Target, a nucleotidyltransferase domain-containing protein from Chloroflexota: MSAKPFDTSVLDAALERERLALERERRQVVDRVLHLLDRWGPVYGIRSAYLFGSVARPGRFRQNSDVDLAVEQIDSQSFFRAWGHLSAELGRSLDLVELAHCPFAAKIRREGIEWTQST

Starting binder, a nanobody: QVQLQESGGGLVQAGSSLRLACAATGSIISIVRYGWYRQAPGKQRGMVAIIQSSGYRFYADSVKGRFTISRDNAKNTVYLQMNSLKPEDTATYYCHALVFEDDDGGEEFHSYWGQGTQVTVSS

The predicted pose of the binder on its target:
């Protein structure tokens, strides 16, 4: 080697620890949402849903990220209640959308984390 | 890389109307959903109305029949028409958008908030 590169090993290690901590948090949020849907999804007429956006993508999640959730169907009477209830249980901002009214439904179904009601 | 700018707030008397607007600027492929939220002093921020890209709308019970949300996709702008205003409608109103955009890491969904516009309704 004609010259030694700058040693960034301490910074690299700190960045890697932060990345791993965020990935653990993302997985915990995903698991929490899936458990809430198991418990409360049927109450609101939700039979299938997809997590999408940064929560569904390793490396994209931030501590202040919203949770993006698309439902295949939901009673219109239940939408406001489900949104309020699930947001409160998560302790995070929730973006709830009805998938039938979303212009990127195919992308969400293909790339999202799917939840379906057990029968 | 998206900015939301609210406008149209002000001080009005009960029974009056106001129209809020929120313009989105930046590298936008599509705005999946807009929302209007409000927060009064000492209270938590609450949803007022949302509109999805299909035109599908939801309203909080407290504003149904008085407020109308609409969007102009050509201008990337959402509106809140507020009729029959009451003192209880006094709050800071915030625009929110779920945006599909192209960022450095590719095409992704991101949420943005405006800085808010004050609406004060006197009796």
């Amino acid at each position: 080697m004609s010259a030694k590169p700058f040693d960034t090993s301490v910074l690299d290690a700190a960045l890697e620890r932060e990345r791993l901590a965020l990935e653990r948090e993302r997985r915990q949020v995903v698991d929490r949402v899936l458990h809430l849907l198991d418990r409360w999804g049927p109450v609101y007429g939700i039979r299938s849903a997809y997590l999408f956006g940064s929560v569904a993508r390793p490396g994209r999640f931030r501590q202040n990220s919203d949770v993006d959730l698309a439902v295949e169907q939901i009673d219109s009477q239940s939408f406001f209640r489900a949104w309020g209830h699930l947001s409160a249980e998560l302790g995070r901002s929730l973006d709830l959308v009805e998938l039938a009214h979303c212009p990127f439904a195919a992308k969400i179904r293909r790339e999202g984390i799917e939840w379906t009601q057990s029968t | 890389q998206v900015q939301l700018q609210e406008s149209g707030g002000g001080l009005v008397q009960a029974g009056s109307s106001l129209r809020l607007a929120c313009a989105a600027t930046g590298s936008i492929i599509s705005i999946v959903r807009y929302g209007w939220y409000r927060q009064a002093p000492g209270k938590q921020r609450g949803m007022v109305a949302i509109i999805q890209s299909s035109g599908y709308r939801f309203y909080a019970d407290s504003v149904k029949g008085r407020f109308t949300i609409s969007r102009d996709n050509a201008k990337n702008t959402v509106y809140l028409q507020m009729n029959s205003l009451k003192p209880e409608d006094t709050a800071t109103y915030y625009c929110h958008a779920l945006v599909f955009e192209d960022d450095d890491g590719g095409e992704e969904f991101h949420s943005y908030w405006g800085q808010g516009t004050q609406v004060t309704v006197s009796s």

Residues are numbered sequentially along each chain, not by an antibody scheme. The target's site mixes three kinds of surface. Aromatic side chains F52, F79, F80, W83 and F104 offer greasy patches, D66, D68, D95 and E98 carry negative charge, and R57, R60 and K107 carry positive charge. The starting binder covers it with all three CDR loops and a few framework residues. Among its contacts, F58 rests on F79, R33 forms a salt bridge with D95, and F109 sits among F52, F104, K107 and I108.

Every structure and every outcome below is computed; no binding has been measured. Each trial is compared with the baseline, the best design so far.

## Trial 1: S111→H

The baseline is the starting binder. What happens when S111, a small polar residue late in CDR3, becomes the larger, aromatic histidine?

Result: the swap is predicted to be neutral, and the baseline stays. S111 hydrogen-bonds to the target's D66 and D95 and rests against D66. The model cannot place H111 reliably, so the contacts don't show what offsets the loss of serine.

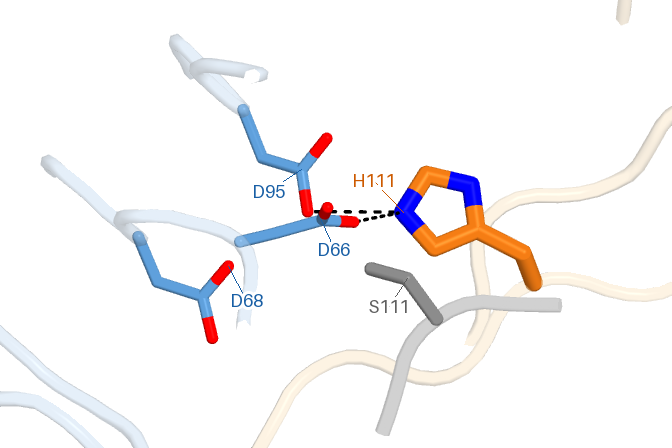
S111→H beside the target's D66, D68 and D95, with the old side chain gray, the new one orange and the target's residues blue. Dashes in these pictures mark polar contacts in a single prediction; a bond that most other predictions lack is treated as absent in the text.

## Trial 2: Q52→R + L98→F

Q52 is in CDR2 and L98 is in CDR3. What if the first gains a positive charge and the second an aromatic ring?

Result: the pair is expected to make a weaker binder, so the baseline stays. In the baseline, Q52's side chain hydrogen-bonds to the backbone of E98, and L98 packs against F52. Neither new residue is placed with confidence, so the cause stays open, as does each swap's share.

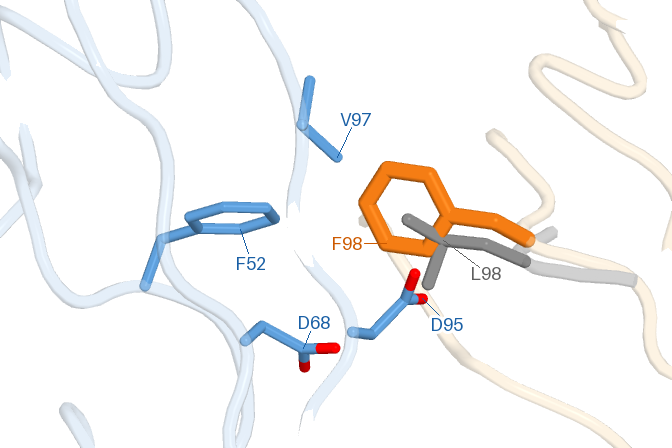
L98→F, with the target's F52, D68, D95 and V97.

## Trial 3: S30→G + G106→E

Here CDR1 loses a side chain at position 30, while CDR3 gains a negatively charged one at position 106. How does the pair fare?

Result: predicted affinity rises, and this design becomes the baseline. S30 had packed against F104, which G30 scarcely reaches. G106 made little contact with R60, whereas E106 forms salt bridges with both R57 and R60. Opposite charges meeting there probably help, though the two swaps were never separated.

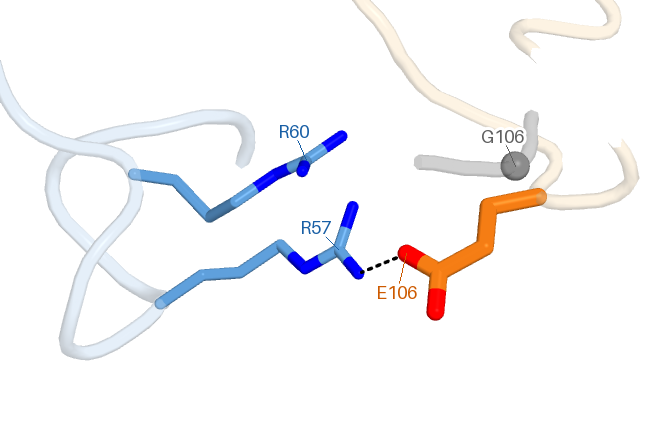
G106→E, with the target's R57 and R60.

## Trial 4: G30→K + Y56→F

What if position 30 takes a long, positively charged side chain, while Y56 in CDR2 loses only its hydroxyl?

Result: the pair is predicted to be strongly deleterious, and the baseline stays. G30 makes only slight contact with F104, and Y56 packs against F80. The model gives no dependable position for K30 or F56, so the contacts cannot say which swap does the harm, or how.

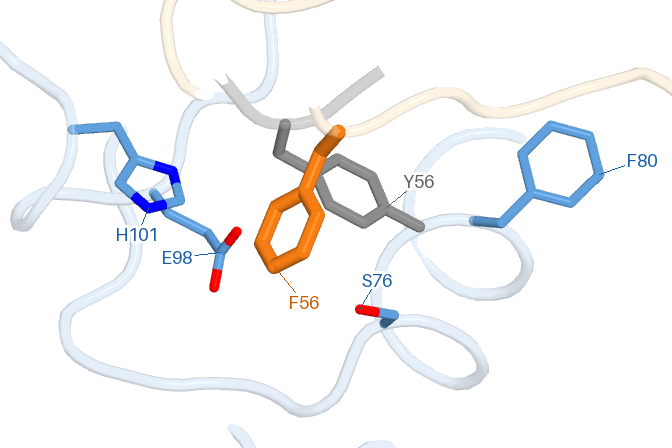
Y56→F, with the target's S76, F80, E98 and H101.

## Trial 5: F58→R

F58 sits in CDR2. What does exchanging its aromatic ring for a long, positively charged side chain do?

Result: this single swap is expected to give a far stronger binder, and it becomes the baseline. F58 offered only packing, against F80. R58 lies against F79 and F80, hydrogen-bonds to S76 through both that residue's side chain and its backbone, and forms a salt bridge with E98. A likely reason is that arginine pairs with the acid while its long chain still covers the aromatic residues.

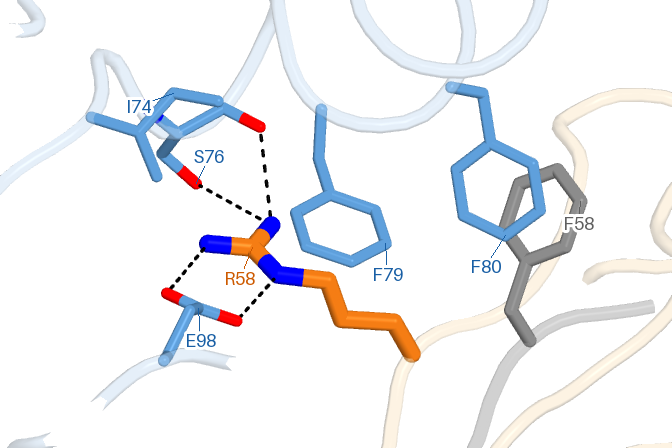
F58→R, with the target's I74, S76, F79, F80 and E98.

## Trial 6: G30→E + F109→W

Now position 30 takes a negative charge, and F109 in CDR3 becomes the larger aromatic tryptophan. Better or worse?

Result: predicted affinity falls, and the baseline stays. E30 gains packing against P103 and F104, and W109 keeps all of F109's neighbors: F52, G53, F104, K107 and I108. Elsewhere, V32 loses V97 and Q52 loses its bond to the backbone of E98. Those losses may contribute, but the contacts don't assign blame to either swap.

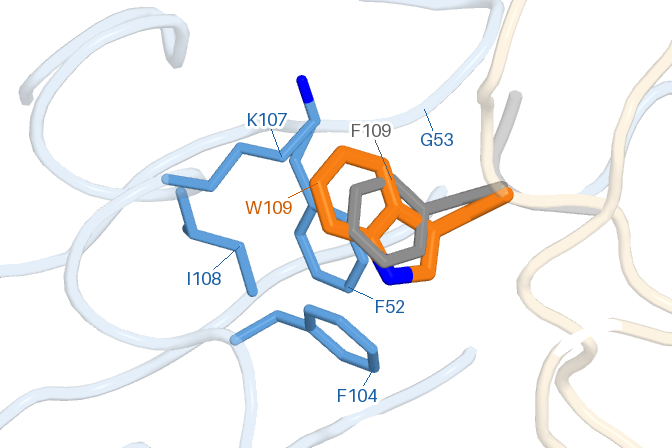
F109→W, with the target's F52, G53, F104, K107 and I108.

## Trial 7: E108→D

E108 is in CDR3. Does it matter if its side chain is shortened but keeps its charge?

Result: the swap is predicted to make next to no difference, and the baseline stays. E108 forms salt bridges with R57 and R60; D108 holds only R57. The neighboring E106 still engages both arginines, which may be why the shorter acid is tolerated.

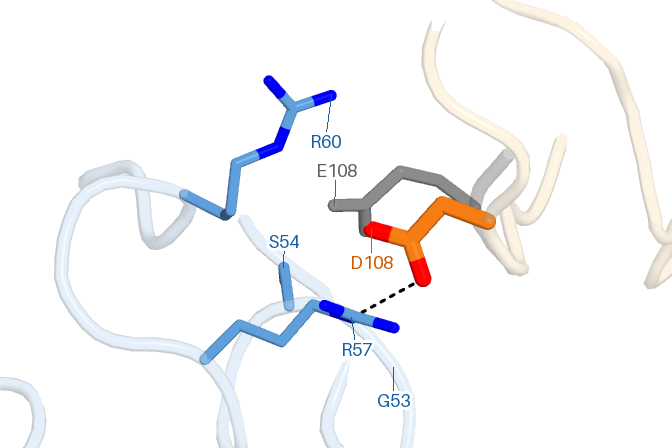
E108→D, with the target's G53, S54, R57 and R60.

## Trial 8: R58→H + H96→Y

What if R58 is replaced by the shorter histidine, while H96 in CDR3 becomes tyrosine?

Result: the pair is expected to make a far weaker binder, so the baseline stays. H58 still touches F79 and F80 and hydrogen-bonds to E98, but the salt bridge and both bonds to S76 are gone. Y96 keeps the hydrogen bond to D95 that H96 had. The losses at 58 are the likelier cause, though the swaps were not tested apart.

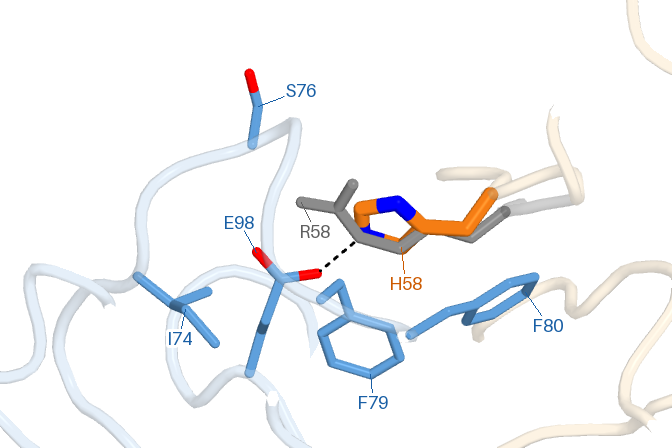
R58→H, with the target's I74, S76, F79, F80 and E98.

## Trial 9: Q52→R + R58→L

This pair puts a positive charge at position 52 and takes one away at 58, both in CDR2. Can one stand in for the other?

Result: predicted affinity falls sharply, and the baseline stays. R52 does form a salt bridge with E98, but the bonds from Q52 to the backbones of E98 and H101 disappear. L58 still packs against F79 and F80, yet loses S76 and E98. Greasy contact at 58 and a charge at 52 together don't appear to replace what R58 and Q52 provide.

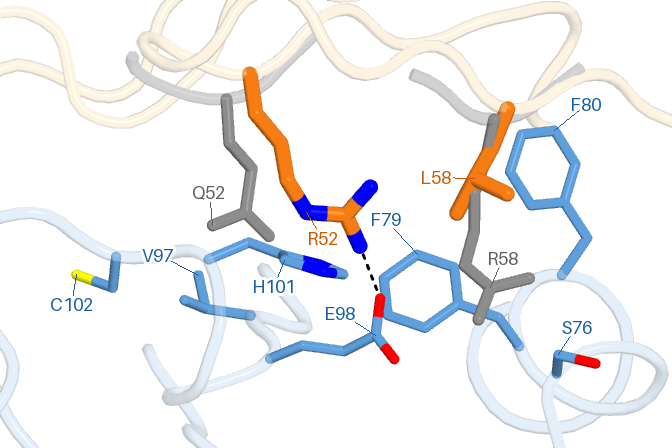
R58→L and Q52→R, with the target's S76, F79, F80, V97, E98, H101 and C102.

## Trial 10: V32→W + Q52→E

What if V32 in CDR1 becomes a large aromatic residue and Q52 becomes negatively charged?

Result: the pair is predicted to be deleterious, and the baseline stays. The whole binder shifts in the model. W32 trades F104 for H101 and P103, and R33 loses its salt bridge with D95. E52 sits close to E98, which has the same charge, so repulsion may contribute; the swaps' separate effects are unknown.

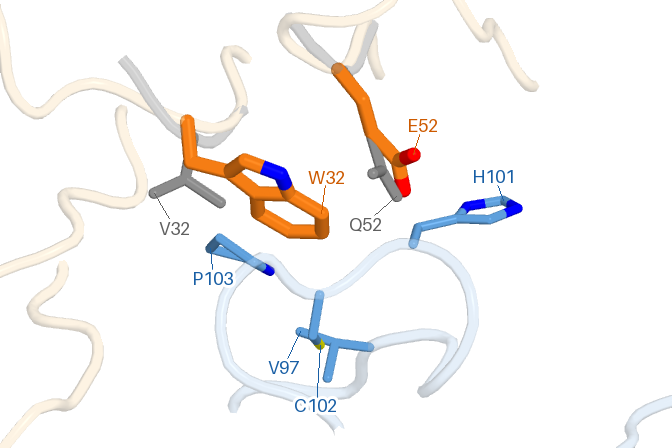
V32→W and Q52→E, with the old binder laid onto the new pose, near the target's V97, H101, C102 and P103.

## Trial 11: Y59→G + F100→L

Y59 in CDR2 loses its side chain, and F100 in CDR3 exchanges an aromatic ring for a smaller greasy group. What follows?

Result: the pair is expected to be a stronger binder, and it becomes the baseline. Position 59 makes only slight contact with F80 before and after, and L100 keeps F100's packing against F104 and K107. Elsewhere, S54 gains a hydrogen bond to the backbone of H101 and Y56 gains one to E98. These may help, but neither swap can be given the credit.

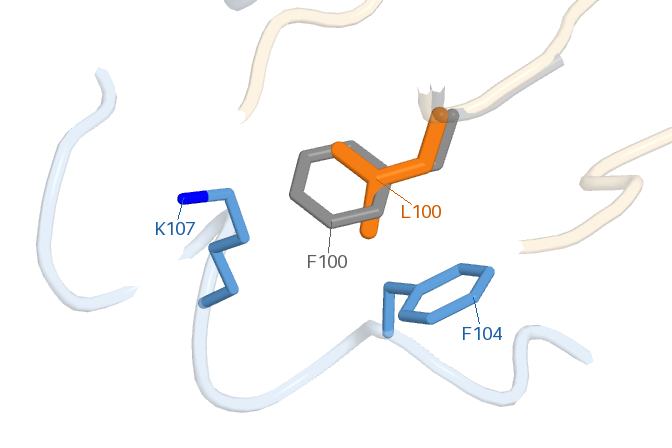
F100→L, with the target's F104 and K107.

## Trial 12: Y56→V + E108→D

What happens when Y56 gives up its ring and hydroxyl, and E108 is shortened again?

Result: predicted affinity barely moves, and the baseline stays. V56 loses the hydrogen bond to E98 and the packing against H101. However, Q52 now hydrogen-bonds to the side chain of E98, which may compensate in part. D108 keeps its salt bridges with R57 and R60.

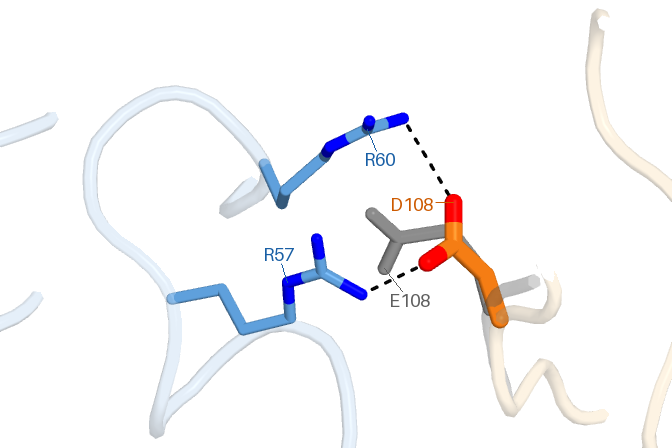
E108→D, with the target's R57 and R60.

## Trial 13: V32→F + S111→V

Here V32 grows into an aromatic residue, and S111 loses its polar group. How does the baseline compare?

Result: this version is predicted to be a far weaker binder, and the baseline stays. F32 gains C102 and P103 but loses V97. V111 still rests against D66 without the hydrogen bonds to D66 and D95. A greasy side chain facing two acids is a plausible liability, but V32→F may share the blame.

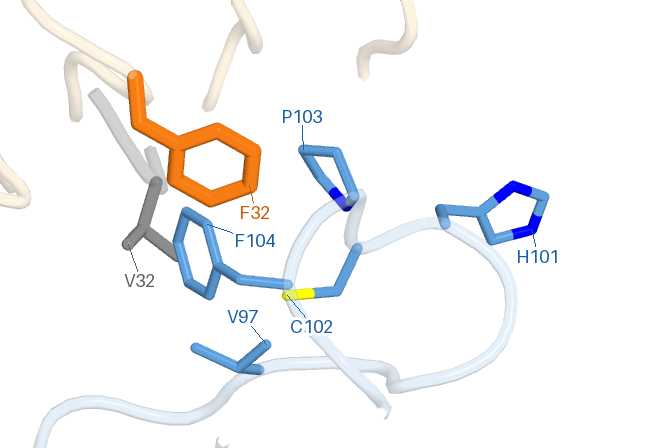
V32→F, with the target's V97, H101, C102, P103 and F104.

## Trial 14: V32→W + R58→E

Tryptophan returns at position 32, now alongside a reversal of charge at 58. What is the effect?

Result: the pair is predicted to be severely deleterious, and the baseline stays. W32 keeps V97 but gives up F104 for C102 and P103. E58 only brushes F79 and F80 and loses both S76 and the salt bridge with E98. An acid is poorly suited to a place beside E98, a likely part of the drop.

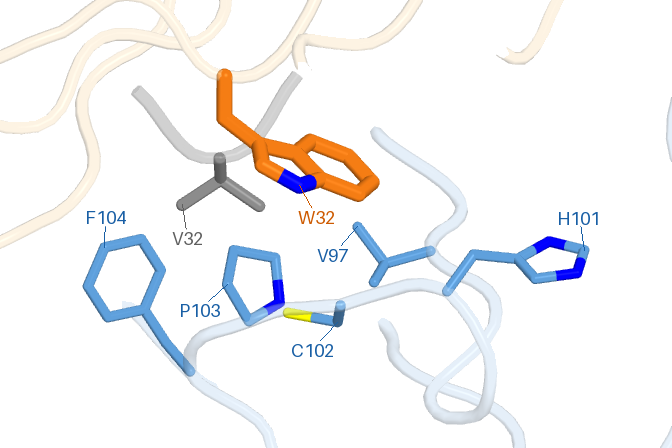
V32→W, with the target's V97, H101, C102, P103 and F104.

## Trial 15: Y56→R + F109→V

What if Y56 becomes positively charged and F109 shrinks to valine?

Result: predicted affinity falls steeply, and the baseline stays. R56 makes only slight contact with E98 and H101, losing tyrosine's hydrogen bond. V109 keeps F52 but no longer reaches F104, K107 or I108. Lost greasy contact at 109 probably matters, though the share of each swap is unresolved.

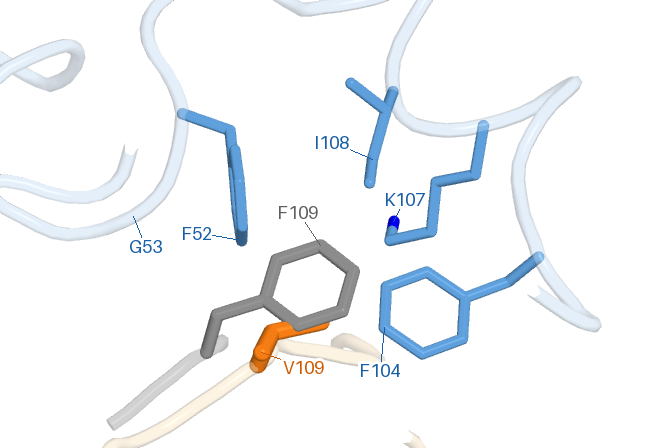
F109→V, with the target's F52, G53, F104, K107 and I108.

## Trial 16: E108→Y

E108 now exchanges its charge for an aromatic ring. Does the design notice?

Result: the swap is predicted to be about neutral, and the baseline stays. Y108 packs against R60 but forms neither of E108's salt bridges. E106 still bridges R57 and R60, which may cover the loss.

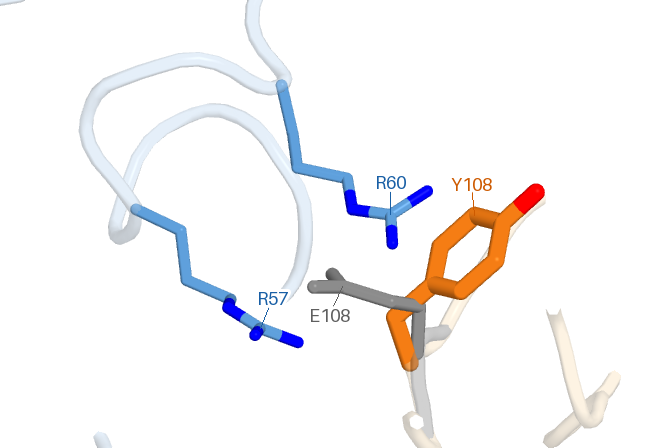
E108→Y, with the target's R57 and R60.

## Trial 17: I31→V + R58→G

I31 in CDR1 is trimmed slightly, and position 58 loses its side chain altogether. What does that cost or gain?

Result: the pair is expected to make a weaker binder, so the baseline stays. I31 had only slight contact with P103 and F104, and V31 has none that lasts. G58 barely meets F80, so the contacts with F79, S76 and E98 vanish. That larger loss is the likelier cause.

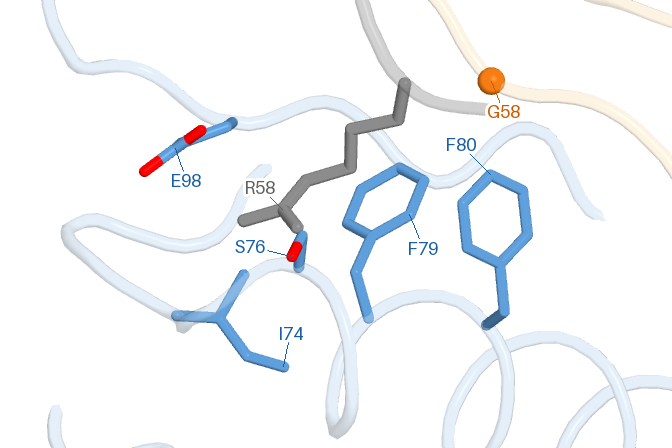
R58→G, with the target's I74, S76, F79, F80 and E98.

## Trial 18: Y56→V + L98→H

Valine returns at position 56, this time with L98 changed to a polar, aromatic histidine. Where does this land?

Result: predicted affinity falls, and the baseline stays. H98 keeps F52 and adds a hydrogen bond to D95, while V56 loses tyrosine's bond to E98. Q52 and S54 also lose their bonds to the backbone of H101. The gain at D95 evidently doesn't offset the rest in the prediction, but the contacts don't single out one swap.

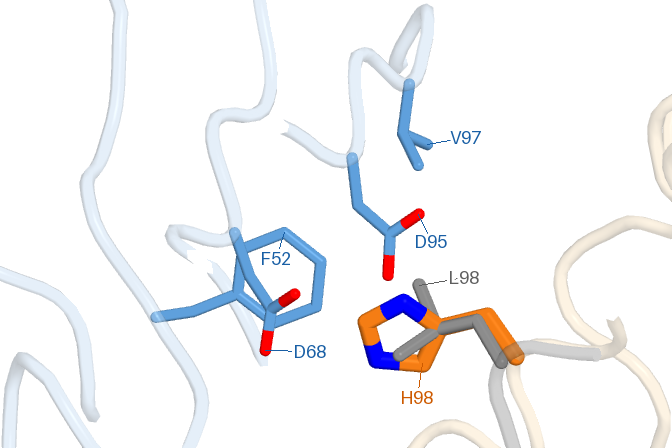
L98→H, with the target's F52, D68, D95 and V97.

## The final design

The best design is the one from trial 11, carrying S30→G, F58→R, Y59→G, F100→L and G106→E. It is predicted to be a far stronger binder than the start, and its modelled interface is confident.

Final binder: QVQLQESGGGLVQAGSSLRLACAATGSIIGIVRYGWYRQAPGKQRGMVAIIQSSGYRRGADSVKGRFTISRDNAKNTVYLQMNSLKPEDTATYYCHALVLEDDDGEEEFHSYWGQGTQVTVSS

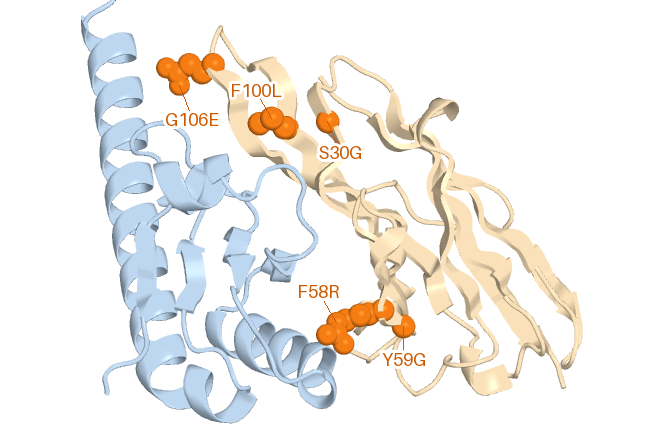
The whole final complex, with the target pale blue, the binder pale orange and the side chains that differ from the start shown as orange spheres.

## What this target wants from a binder

The clearest lesson is at position 58, where the predictions favor arginine: long enough to cover F79 and F80, and positively charged to meet E98. Phenylalanine is predicted to be far weaker in a direct comparison. Histidine, leucine, glutamate and glycine all appear in losing pairs, so neither grease alone nor a negative charge looks adequate.

Around R57 and R60, the predictions favor an acid at 106, although that swap arrived together with S30→G. With E106 present, position 108 is forgiving: aspartate and tyrosine are both predicted to be about neutral there.

Toward F52, F104, K107 and I108, the favored side chains are greasy: leucine at 98 and 100, and phenylalanine at 109. Every replacement tried at 98 or 109 sits in a losing pair, so keeping those two is prudent rather than proven.

In CDR1 and CDR2, valine at 32 and glutamine at 52 are the safer choices. Larger aromatics at 32 and charged residues at 52 appear only in losing pairs. Tyrosine at 56 offers E98 a hydrogen bond, yet valine there is part of one neutral pair, so its value is uncertain. Glycine at 30 belongs to a winning pair, while charged replacements belong to losing ones.

Near D66 and D95, position 111 tolerates histidine as well as serine, while valine is suspect. Overall, the predictions favor matching each charged patch with its opposite, keeping greasy side chains against the aromatic residues, and avoiding acids beside E98.